Scientist: The surface this nanobody covers is a helical patch on a Pseudomonas response regulator, where several leucines lie among small and polar residues and a glutamate. Numbering is sequential along each chain, not by an antibody scheme.

Target: MGAGPAVLHVLLVEDDSTLRLLACEAIEALGHRAHACESAEAAEQMLRANAFQVLLSDVGLGGRSGLELARQVRDEYSGMHLVLASGHAVDLTREGLGMARLLPKPYDLAQLSALLGELAK

Starting nanobody: QVQLQESGGGLVQAGGSLRLSCAASGTISSIVVTGWYRQAPGKERELVAGIARSGRTGYADSVKSRFTISRDNAKNTVYLQMNSLKPEDTAVYYCAALVLGDGLAFYWGQGTQVTVSS

The predicted pose of the binder on its target:
Amino acid sequence: MGAGPAVLHVLLVEDDSTLRLLACEAIEALGHRAHACESAEAAEQMLRANAFQVLLSDVGLGGRSGLELARQVRDEYSGMHLVLASGHAVDLTREGLGMARLLPKPYDLAQLSALLGELAK
Amino acid sequence: QVQLQESGGGLVQAGGSLRLSCAASGTISSIVVTGWYRQAPGKERELVAGIARSGRTGYADSVKSRFTISRDNAKNTVYLQMNSLKPEDTAVYYCAALVLGDGLAFYWGQGTQVTVSS
């Protein structure tokens, strides 16, 4: 307990620029680092170039879905935490993502704050 | 501990312009993002523009290129310049601030009506 919580490097994937802004600023205000992109394809490029501890992805992305991206991260980047944001109910266990967390939209920042605090332990 | 006061709403014809103002007071150094939400009758609130402490901005697709958000730090005021207004922009516009205190929380203004007539 002597050191503060670990700093998470979060890959944020959100195609809506207002929600992307809000989420990035929230993550950084909480003491973490955010790297944001607007598509699953851009996220894949970021993953190849950088190390991250958390994927925070919208489910409803324009091209490749956030669920598909999360499954790839599950398989290729063991140890990353998976958080999926959705405006609709999603059965993550049926999607093969039972280890992931669901973050309801519209964006619940108190829930995001609590979640990141848990993950940073 | 953050208070937000909107002004600048009103009635305008389609194609016209309005500038909304949001003056902030209280613990303003804790504000992380200031944004403008709007709510039309029977619809949910939507974030239409935001400006971060860093100066980064974001816009909903429906208002991109027509609306501009800006900030005057000396006056602790955020502006929404709304150009080329359409009847579908009719809504109550709320200023909101994302504030970091004991946790992250939003503070809301009272709302200002914008009505765009055809």

Colleague: All the structures and binding outcomes we discuss are computed, and none is measured.

Scientist: The binder's Gly58, in CDR2, only grazes the target's Ser17, Thr18 and Leu21. What does G58A do?

Colleague: It is expected to enhance affinity, and becomes the current lead. Ala58 rests against all three residues, so its methyl group probably fills a small gap that glycine leaves open.

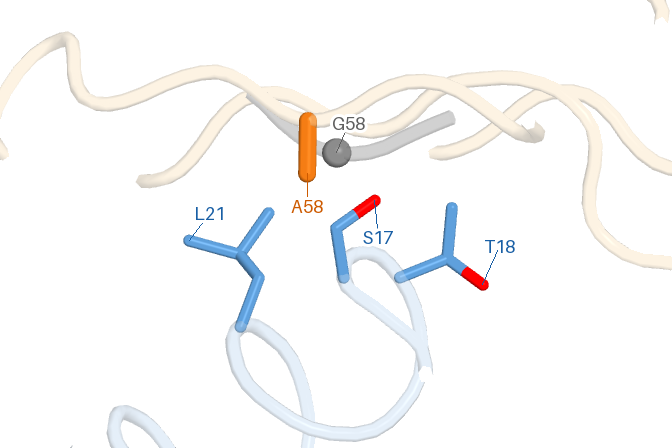
G58A beside Ser17, Thr18 and Leu21, with the old side chain gray, the new one orange and target residues blue. Throughout, dashed lines are the polar contacts of just the one model drawn; a bond that most other predictions lack is treated as absent in the text.

Scientist: In CDR3, Leu104 sits against the target's Ala26, Leu30 and Leu109. How does L104Y fare?

Colleague: It is a far poorer predicted binder, so Leu104 stays. No reliable bound arrangement emerges. Tyrosine's rigid ring and hydroxyl may be too bulky or too polar for this aliphatic patch.

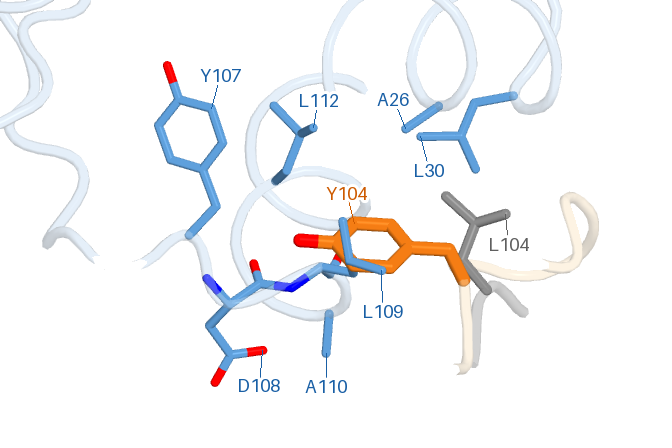
L104Y laid onto the earlier pose, near target Ala26, Leu30 and Leu109.

Scientist: What about A58S, where the binder's new methyl meets target Ser17, Thr18 and Leu21?

Colleague: That is expected to reduce affinity sharply, and the nanobody's placement becomes uncertain. Serine adds only a hydroxyl, but burying one without a good hydrogen-bond partner is costly, which may be the trouble here.

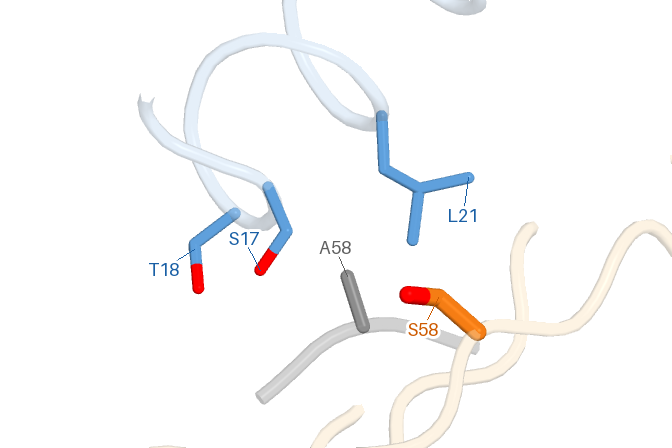
A58S beside target Ser17, Thr18 and Leu21.

Scientist: Val33 in CDR1 touches target Leu22 and Glu25, while Gly50 in CDR2 hardly reaches Leu21. What happens with V33I+G50L?

Colleague: This candidate outperforms the current lead in silico, and both changes carry forward. Ile33 keeps valine's contacts and adds Leu21, while Leu50 lies against Thr18, Leu21 and Leu22. Fuller burial of the target's leucines is the likely gain, though the pair doesn't reveal each change's share.

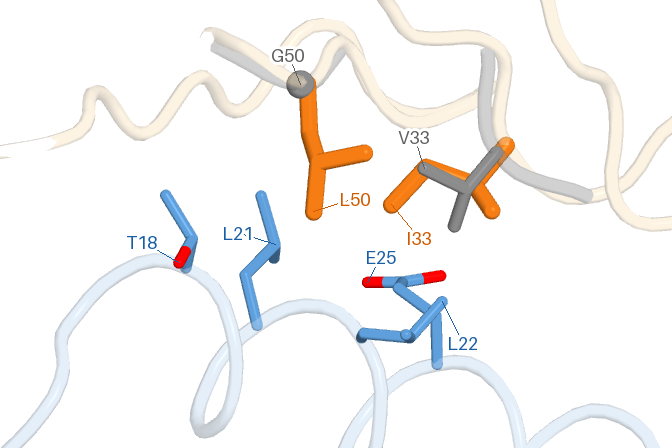
V33I+G50L with target Thr18, Leu21, Leu22 and Glu25.

Scientist: And L104E+F106I? The binder's Leu104 covers target Ala26, Leu30 and Leu109, and its Phe106 covers Leu22 and Leu109.

Colleague: The result is expected to be a much weaker binder, with no trustworthy complex to inspect. A charge among nonpolar residues and the loss of an aromatic ring could each hurt. Neither change is kept.

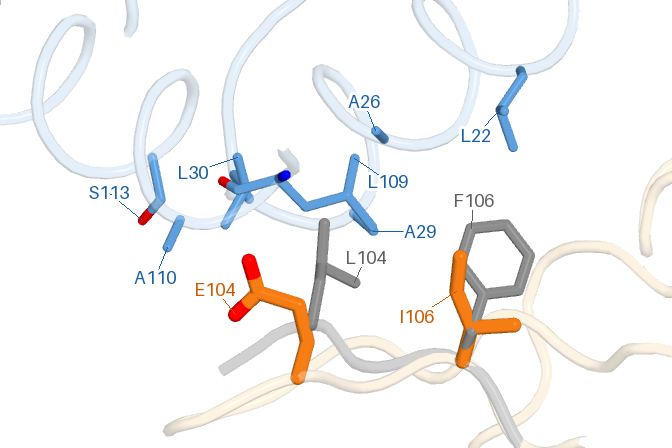
L104E+F106I laid onto the earlier pose, near target Leu22, Ala26, Leu30 and Leu109.

Scientist: Consider Y59T+L100M+F106W. The binder's Tyr59 makes a backbone hydrogen bond to target Ser17, Leu100 touches Ala29, and Phe106 lies on Leu22 and Leu109.

Colleague: Together they give a better predicted binder, which becomes the current lead. Thr59 keeps the backbone bond, Met100 merely brushes Ala29 and Leu30, and Trp106 covers the same two leucines. The binder's Leu50 loses its contact with Leu21. Tryptophan's larger ring may bury more surface, but no single change can take the credit.

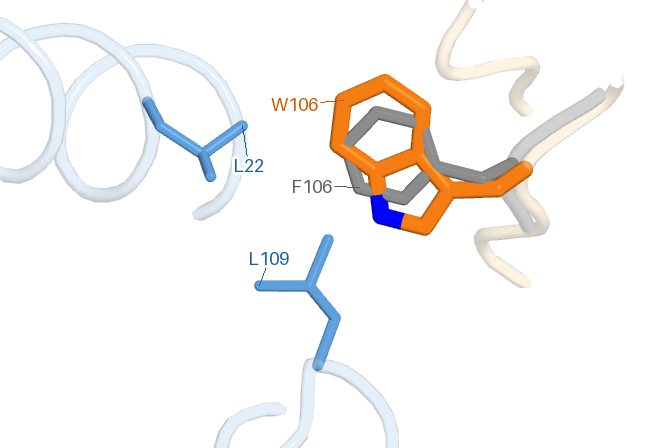
F106W against target Leu22 and Leu109.

Scientist: Val32, in CDR1, leans on the target's Glu25 and Ala29. What comes of V32R?

Colleague: It underperforms in silico, so valine remains. Arg32 touches Ala29, as the binder's Leu104 now does too, but it loses the Glu25 contact and forms no salt bridge. Compact packing seems more useful here than a nearby opposite charge.

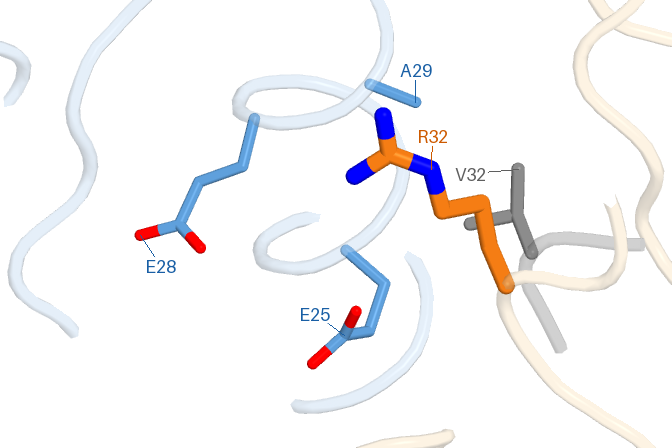
V32R near target Glu25, Glu28 and Ala29.

Scientist: The binder's Ala52 also rests on Glu25. How about A52Q?

Colleague: A large loss of affinity is expected, and the binding geometry is unresolved. Alanine is already within reach of the target, so there may be no room for glutamine.

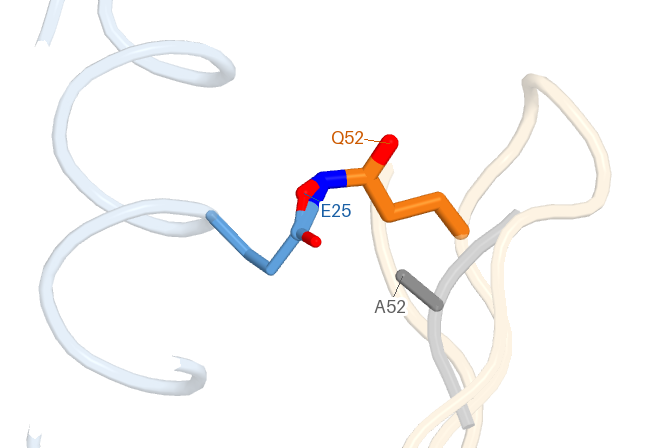
A52Q beside target Glu25.

Scientist: V32D+L50Q makes two binder positions polar. Val32 contacts target Glu25 and Ala29, and Leu50 contacts Thr18 and Leu22. What follows?

Colleague: The candidate underperforms badly in silico. The nanobody shifts, with Asp32 on Leu22 and Gln50 against Thr18 and Leu21, hydrogen-bonding to the threonine. The binder's Ser54 gains hydrogen bonds to Glu25, but its Ile33, Leu47 and Ala58 lose their packing on Glu25, Thr18 and Ser17, respectively. Glu25 may repel the aspartate, and the new bonds apparently don't repay the disruption.

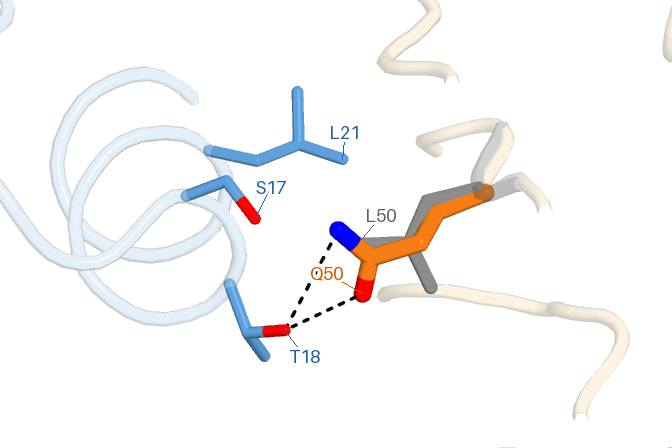
L50Q near target Ser17, Thr18 and Leu21, with the old binder laid onto the new pose.

Scientist: What does I33L do, given that the binder's Ile33 spans target Leu21, Leu22 and Glu25?

Colleague: Predicted binding is about the same, and the current lead keeps isoleucine. Leu33 holds Leu22 and Glu25 but not Leu21, suggesting that this particular contact is dispensable.

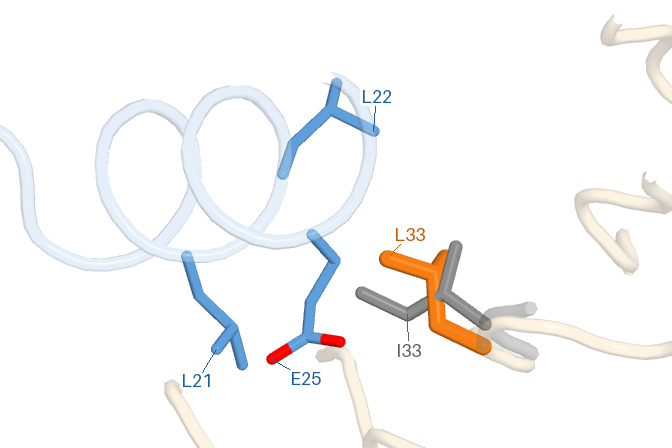
I33L with target Leu21, Leu22 and Glu25.

Scientist: A58G removes the methyl lying against target Ser17, Thr18 and Leu21. How does that go in this background?

Colleague: It is expected to reduce affinity. Gly58 only skims Thr18 and Leu21, and the binder's Thr59 loses its backbone bond to Ser17. Alanine probably both fills space and steadies the neighbouring backbone.

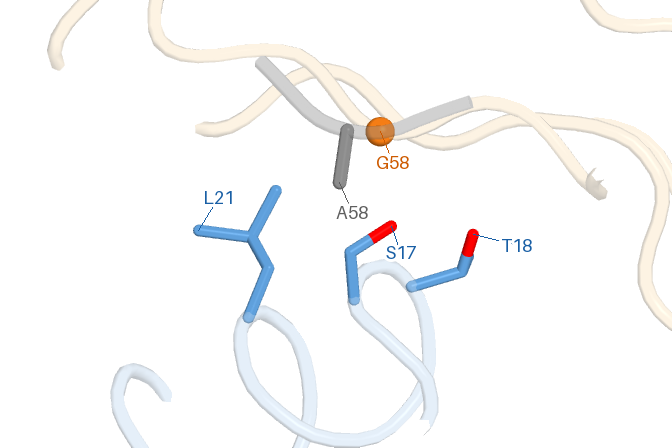
A58G beside target Ser17, Thr18 and Leu21.

Scientist: And V32N+I33F+L104F? The binder's Val32 meets target Glu25 and Ala29; Ile33 meets Leu21, Leu22 and Glu25; and Leu104 meets Ala26, Leu30 and Leu109.

Colleague: That makes a far poorer predicted binder, without a dependable docking arrangement. Two aromatic rings might crowd the interface, and asparagine puts an amide where valine packs. Their effects can't be separated.

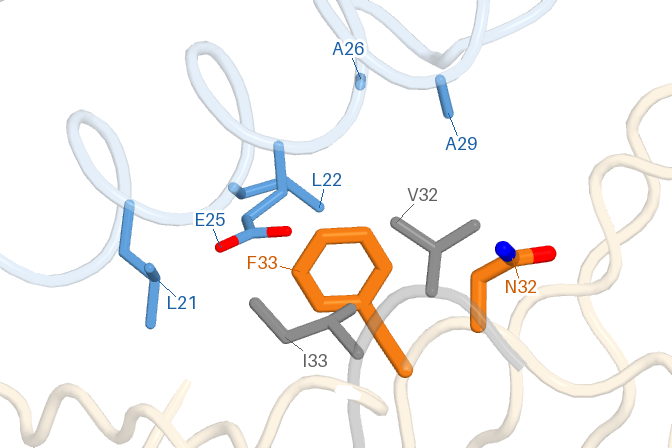
V32N+I33F near target Leu21, Leu22, Glu25 and Ala29.

Scientist: Take L50S+T57D+L104V. The binder's Leu50 sits on target Thr18 and Leu22, Thr57 grazes Leu21, and Leu104 covers Ala26, Leu30 and Leu109.

Colleague: This is expected to be a much weaker binder, and its contacts are too uncertain to read. Shortening two leucines plausibly removes hydrophobic packing in both CDR2 and CDR3, though the added charge could also matter.

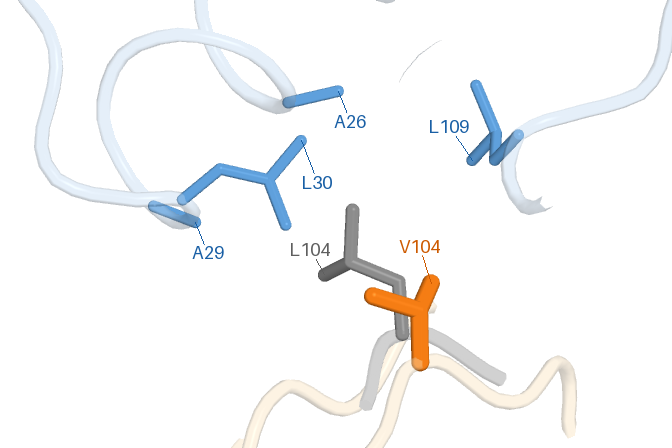
L104V laid onto the earlier pose, near target Ala26, Ala29, Leu30 and Leu109.

Scientist: Arg56 in CDR2 lies along target Leu21 and forms a salt bridge with Glu25. What about R56Q?

Colleague: It roughly matches the current lead in silico, and arginine stays. Gln56 keeps the Leu21 contact without the salt bridge. That ion pair may add little overall, since both charges must give up some water to form it.

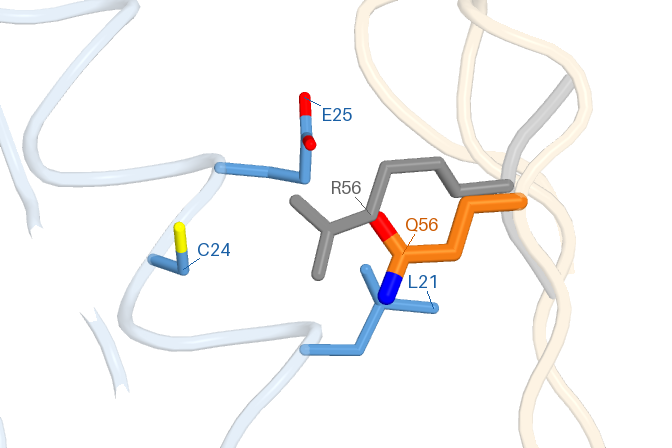
R56Q near target Leu21, Cys24 and Glu25.

Scientist: How does A58F+M100I+W106V fare? The binder's Ala58 fits against target Ser17, Thr18 and Leu21, Met100 brushes Ala29 and Leu30, and Trp106 covers Leu22 and Leu109.

Colleague: It is expected to reduce affinity greatly, and no convincing complex appears. Phenylalanine probably overfills alanine's space, while valine may leave the two leucines underneath partly exposed. Neither explanation is isolated here.

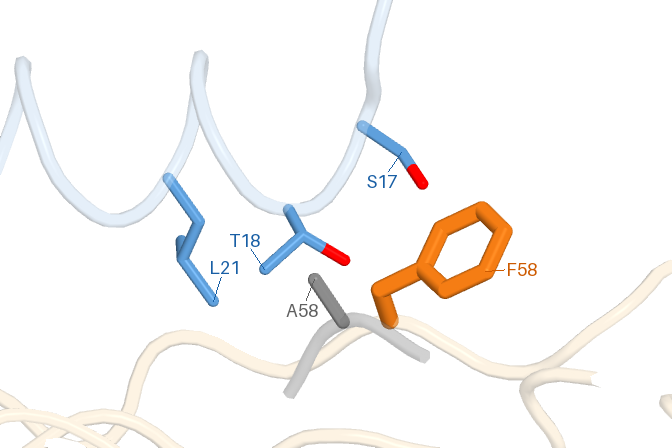
A58F beside target Ser17, Thr18 and Leu21.

Scientist: What of V32I+T59Y+M100V? The binder's Val32 rests on target Glu25 and Ala29, Thr59 has its backbone bond to Ser17, and Met100 lightly touches Ala29 and Leu30.

Colleague: It is a poorer predicted binder. Ile32 scarcely reaches Glu25 and Ala29, Val100 grazes Ala29, and the binder's Ile33 loses Leu21. Tyr59 preserves the backbone bond. Looser CDR1 packing may contribute, although any of the changes could be responsible.

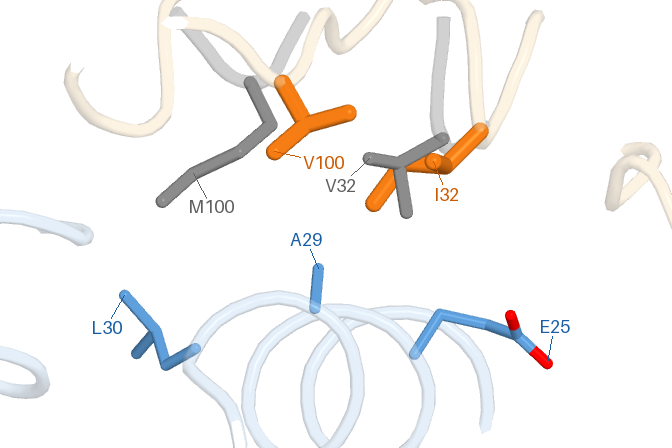
V32I+M100V near target Glu25, Ala29 and Leu30.

Scientist: L50G restores the starting glycine where the binder's leucine touches target Thr18 and Leu22. What is the effect?

Colleague: The candidate is expected to be a weaker binder. Gly50 makes only glancing contact with Leu21, and the binder's Ile33 loses Glu25. Its Leu47 and Leu98 pick up Leu22 and Ala26, respectively, apparently without compensating. Because this change comes alone, it supports a contribution from Leu50 itself.

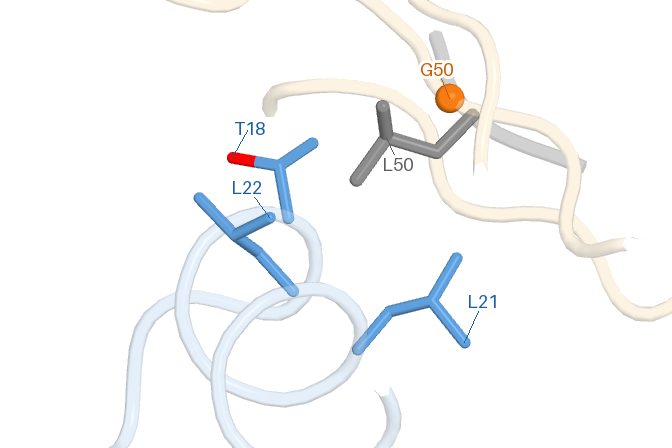
L50G with target Thr18, Leu21 and Leu22.

Scientist: And I33M+A58M+T59L? The binder's Ile33 contacts target Leu21, Leu22 and Glu25, Ala58 contacts Ser17, Thr18 and Leu21, and Thr59 makes the backbone bond to Ser17.

Colleague: In silico it underperforms by a wide margin, with no secure placement on the target. Crowding by Met58 would agree with the other enlargements at that position, but the accompanying changes may share the blame.

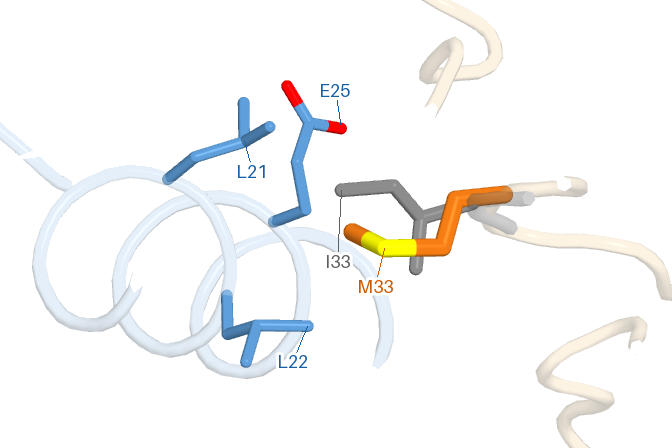
I33M near target Leu21, Leu22 and Glu25.

Scientist: What happens with A58D+T59P+L104F? Again, the binder's Ala58 meets target Ser17, Thr18 and Leu21, Thr59 bonds to Ser17, and Leu104 covers Ala26, Leu30 and Leu109.

Colleague: It is a much poorer predicted binder, and the nanobody moves. Asp58 touches Leu21, hydrogen-bonds to Ser17 and forms a salt bridge with target Arg20. But Pro59 has no lasting contact, Phe104 lies on Leu22 instead, and the binder's Val32 and Ile33 both lose Glu25, with Val32 also leaving Ala29. The polar gains seem insufficient to replace the original fit.

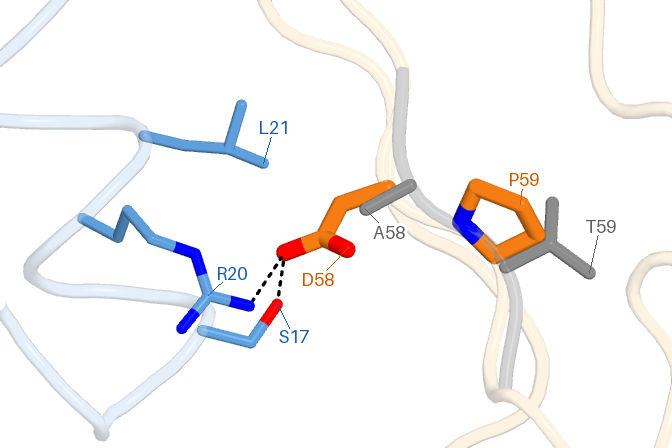
A58D+T59P near target Ser17, Arg20 and Leu21, with the old binder laid onto the new pose.

Scientist: Which design comes out best overall?

Colleague: The one carrying V33I+G50L+G58A+Y59T+L100M+F106W. It is expected to be a far stronger binder than the starting nanobody, and its interface is modelled with confidence.

Its sequence is: QVQLQESGGGLVQAGGSLRLSCAASGTISSIVITGWYRQAPGKERELVALIARSGRTATADSVKSRFTISRDNAKNTVYLQMNSLKPEDTAVYYCAALVMGDGLAWYWGQGTQVTVSS

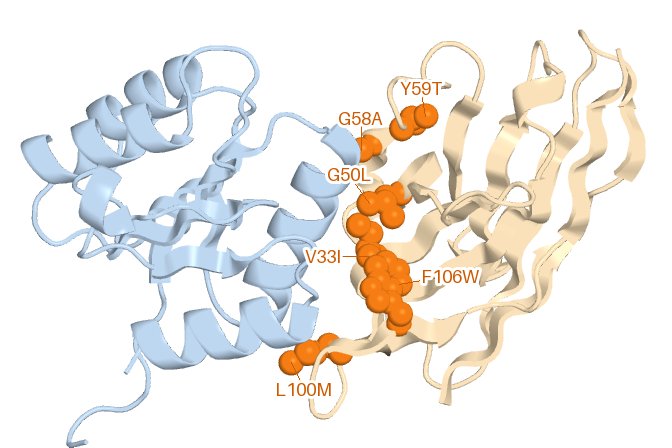
The whole final complex, with the target pale blue, the binder pale orange and side chains that differ from the start as orange spheres.

Scientist: So what does this target want from a binder?

Colleague: The predictions favor nonpolar side chains sized to each site. In CDR2, that means alanine at 58 against target Ser17, Thr18 and Leu21, leucine at 50 over Thr18 and Leu22, and a small residue at 52 beside Glu25. In CDR1, they favor valine at 32 and either isoleucine or leucine at 33. In CDR3, Leu104 covers target Ala26, Leu30 and Leu109, while an aromatic ring at 106 covers Leu22 and Leu109, though that position never changes alone.

The binder's Arg56 salt bridge looks optional, Met100 is peripheral, and either threonine or tyrosine at 59 supports the backbone bond. The predictions argue against glycine at 50 or 58, anything larger or more polar than alanine at 58, glutamine at 52, arginine at 32 and tyrosine at 104. They also disfavor giving up close hydrophobic packing for new hydrogen bonds or salt bridges.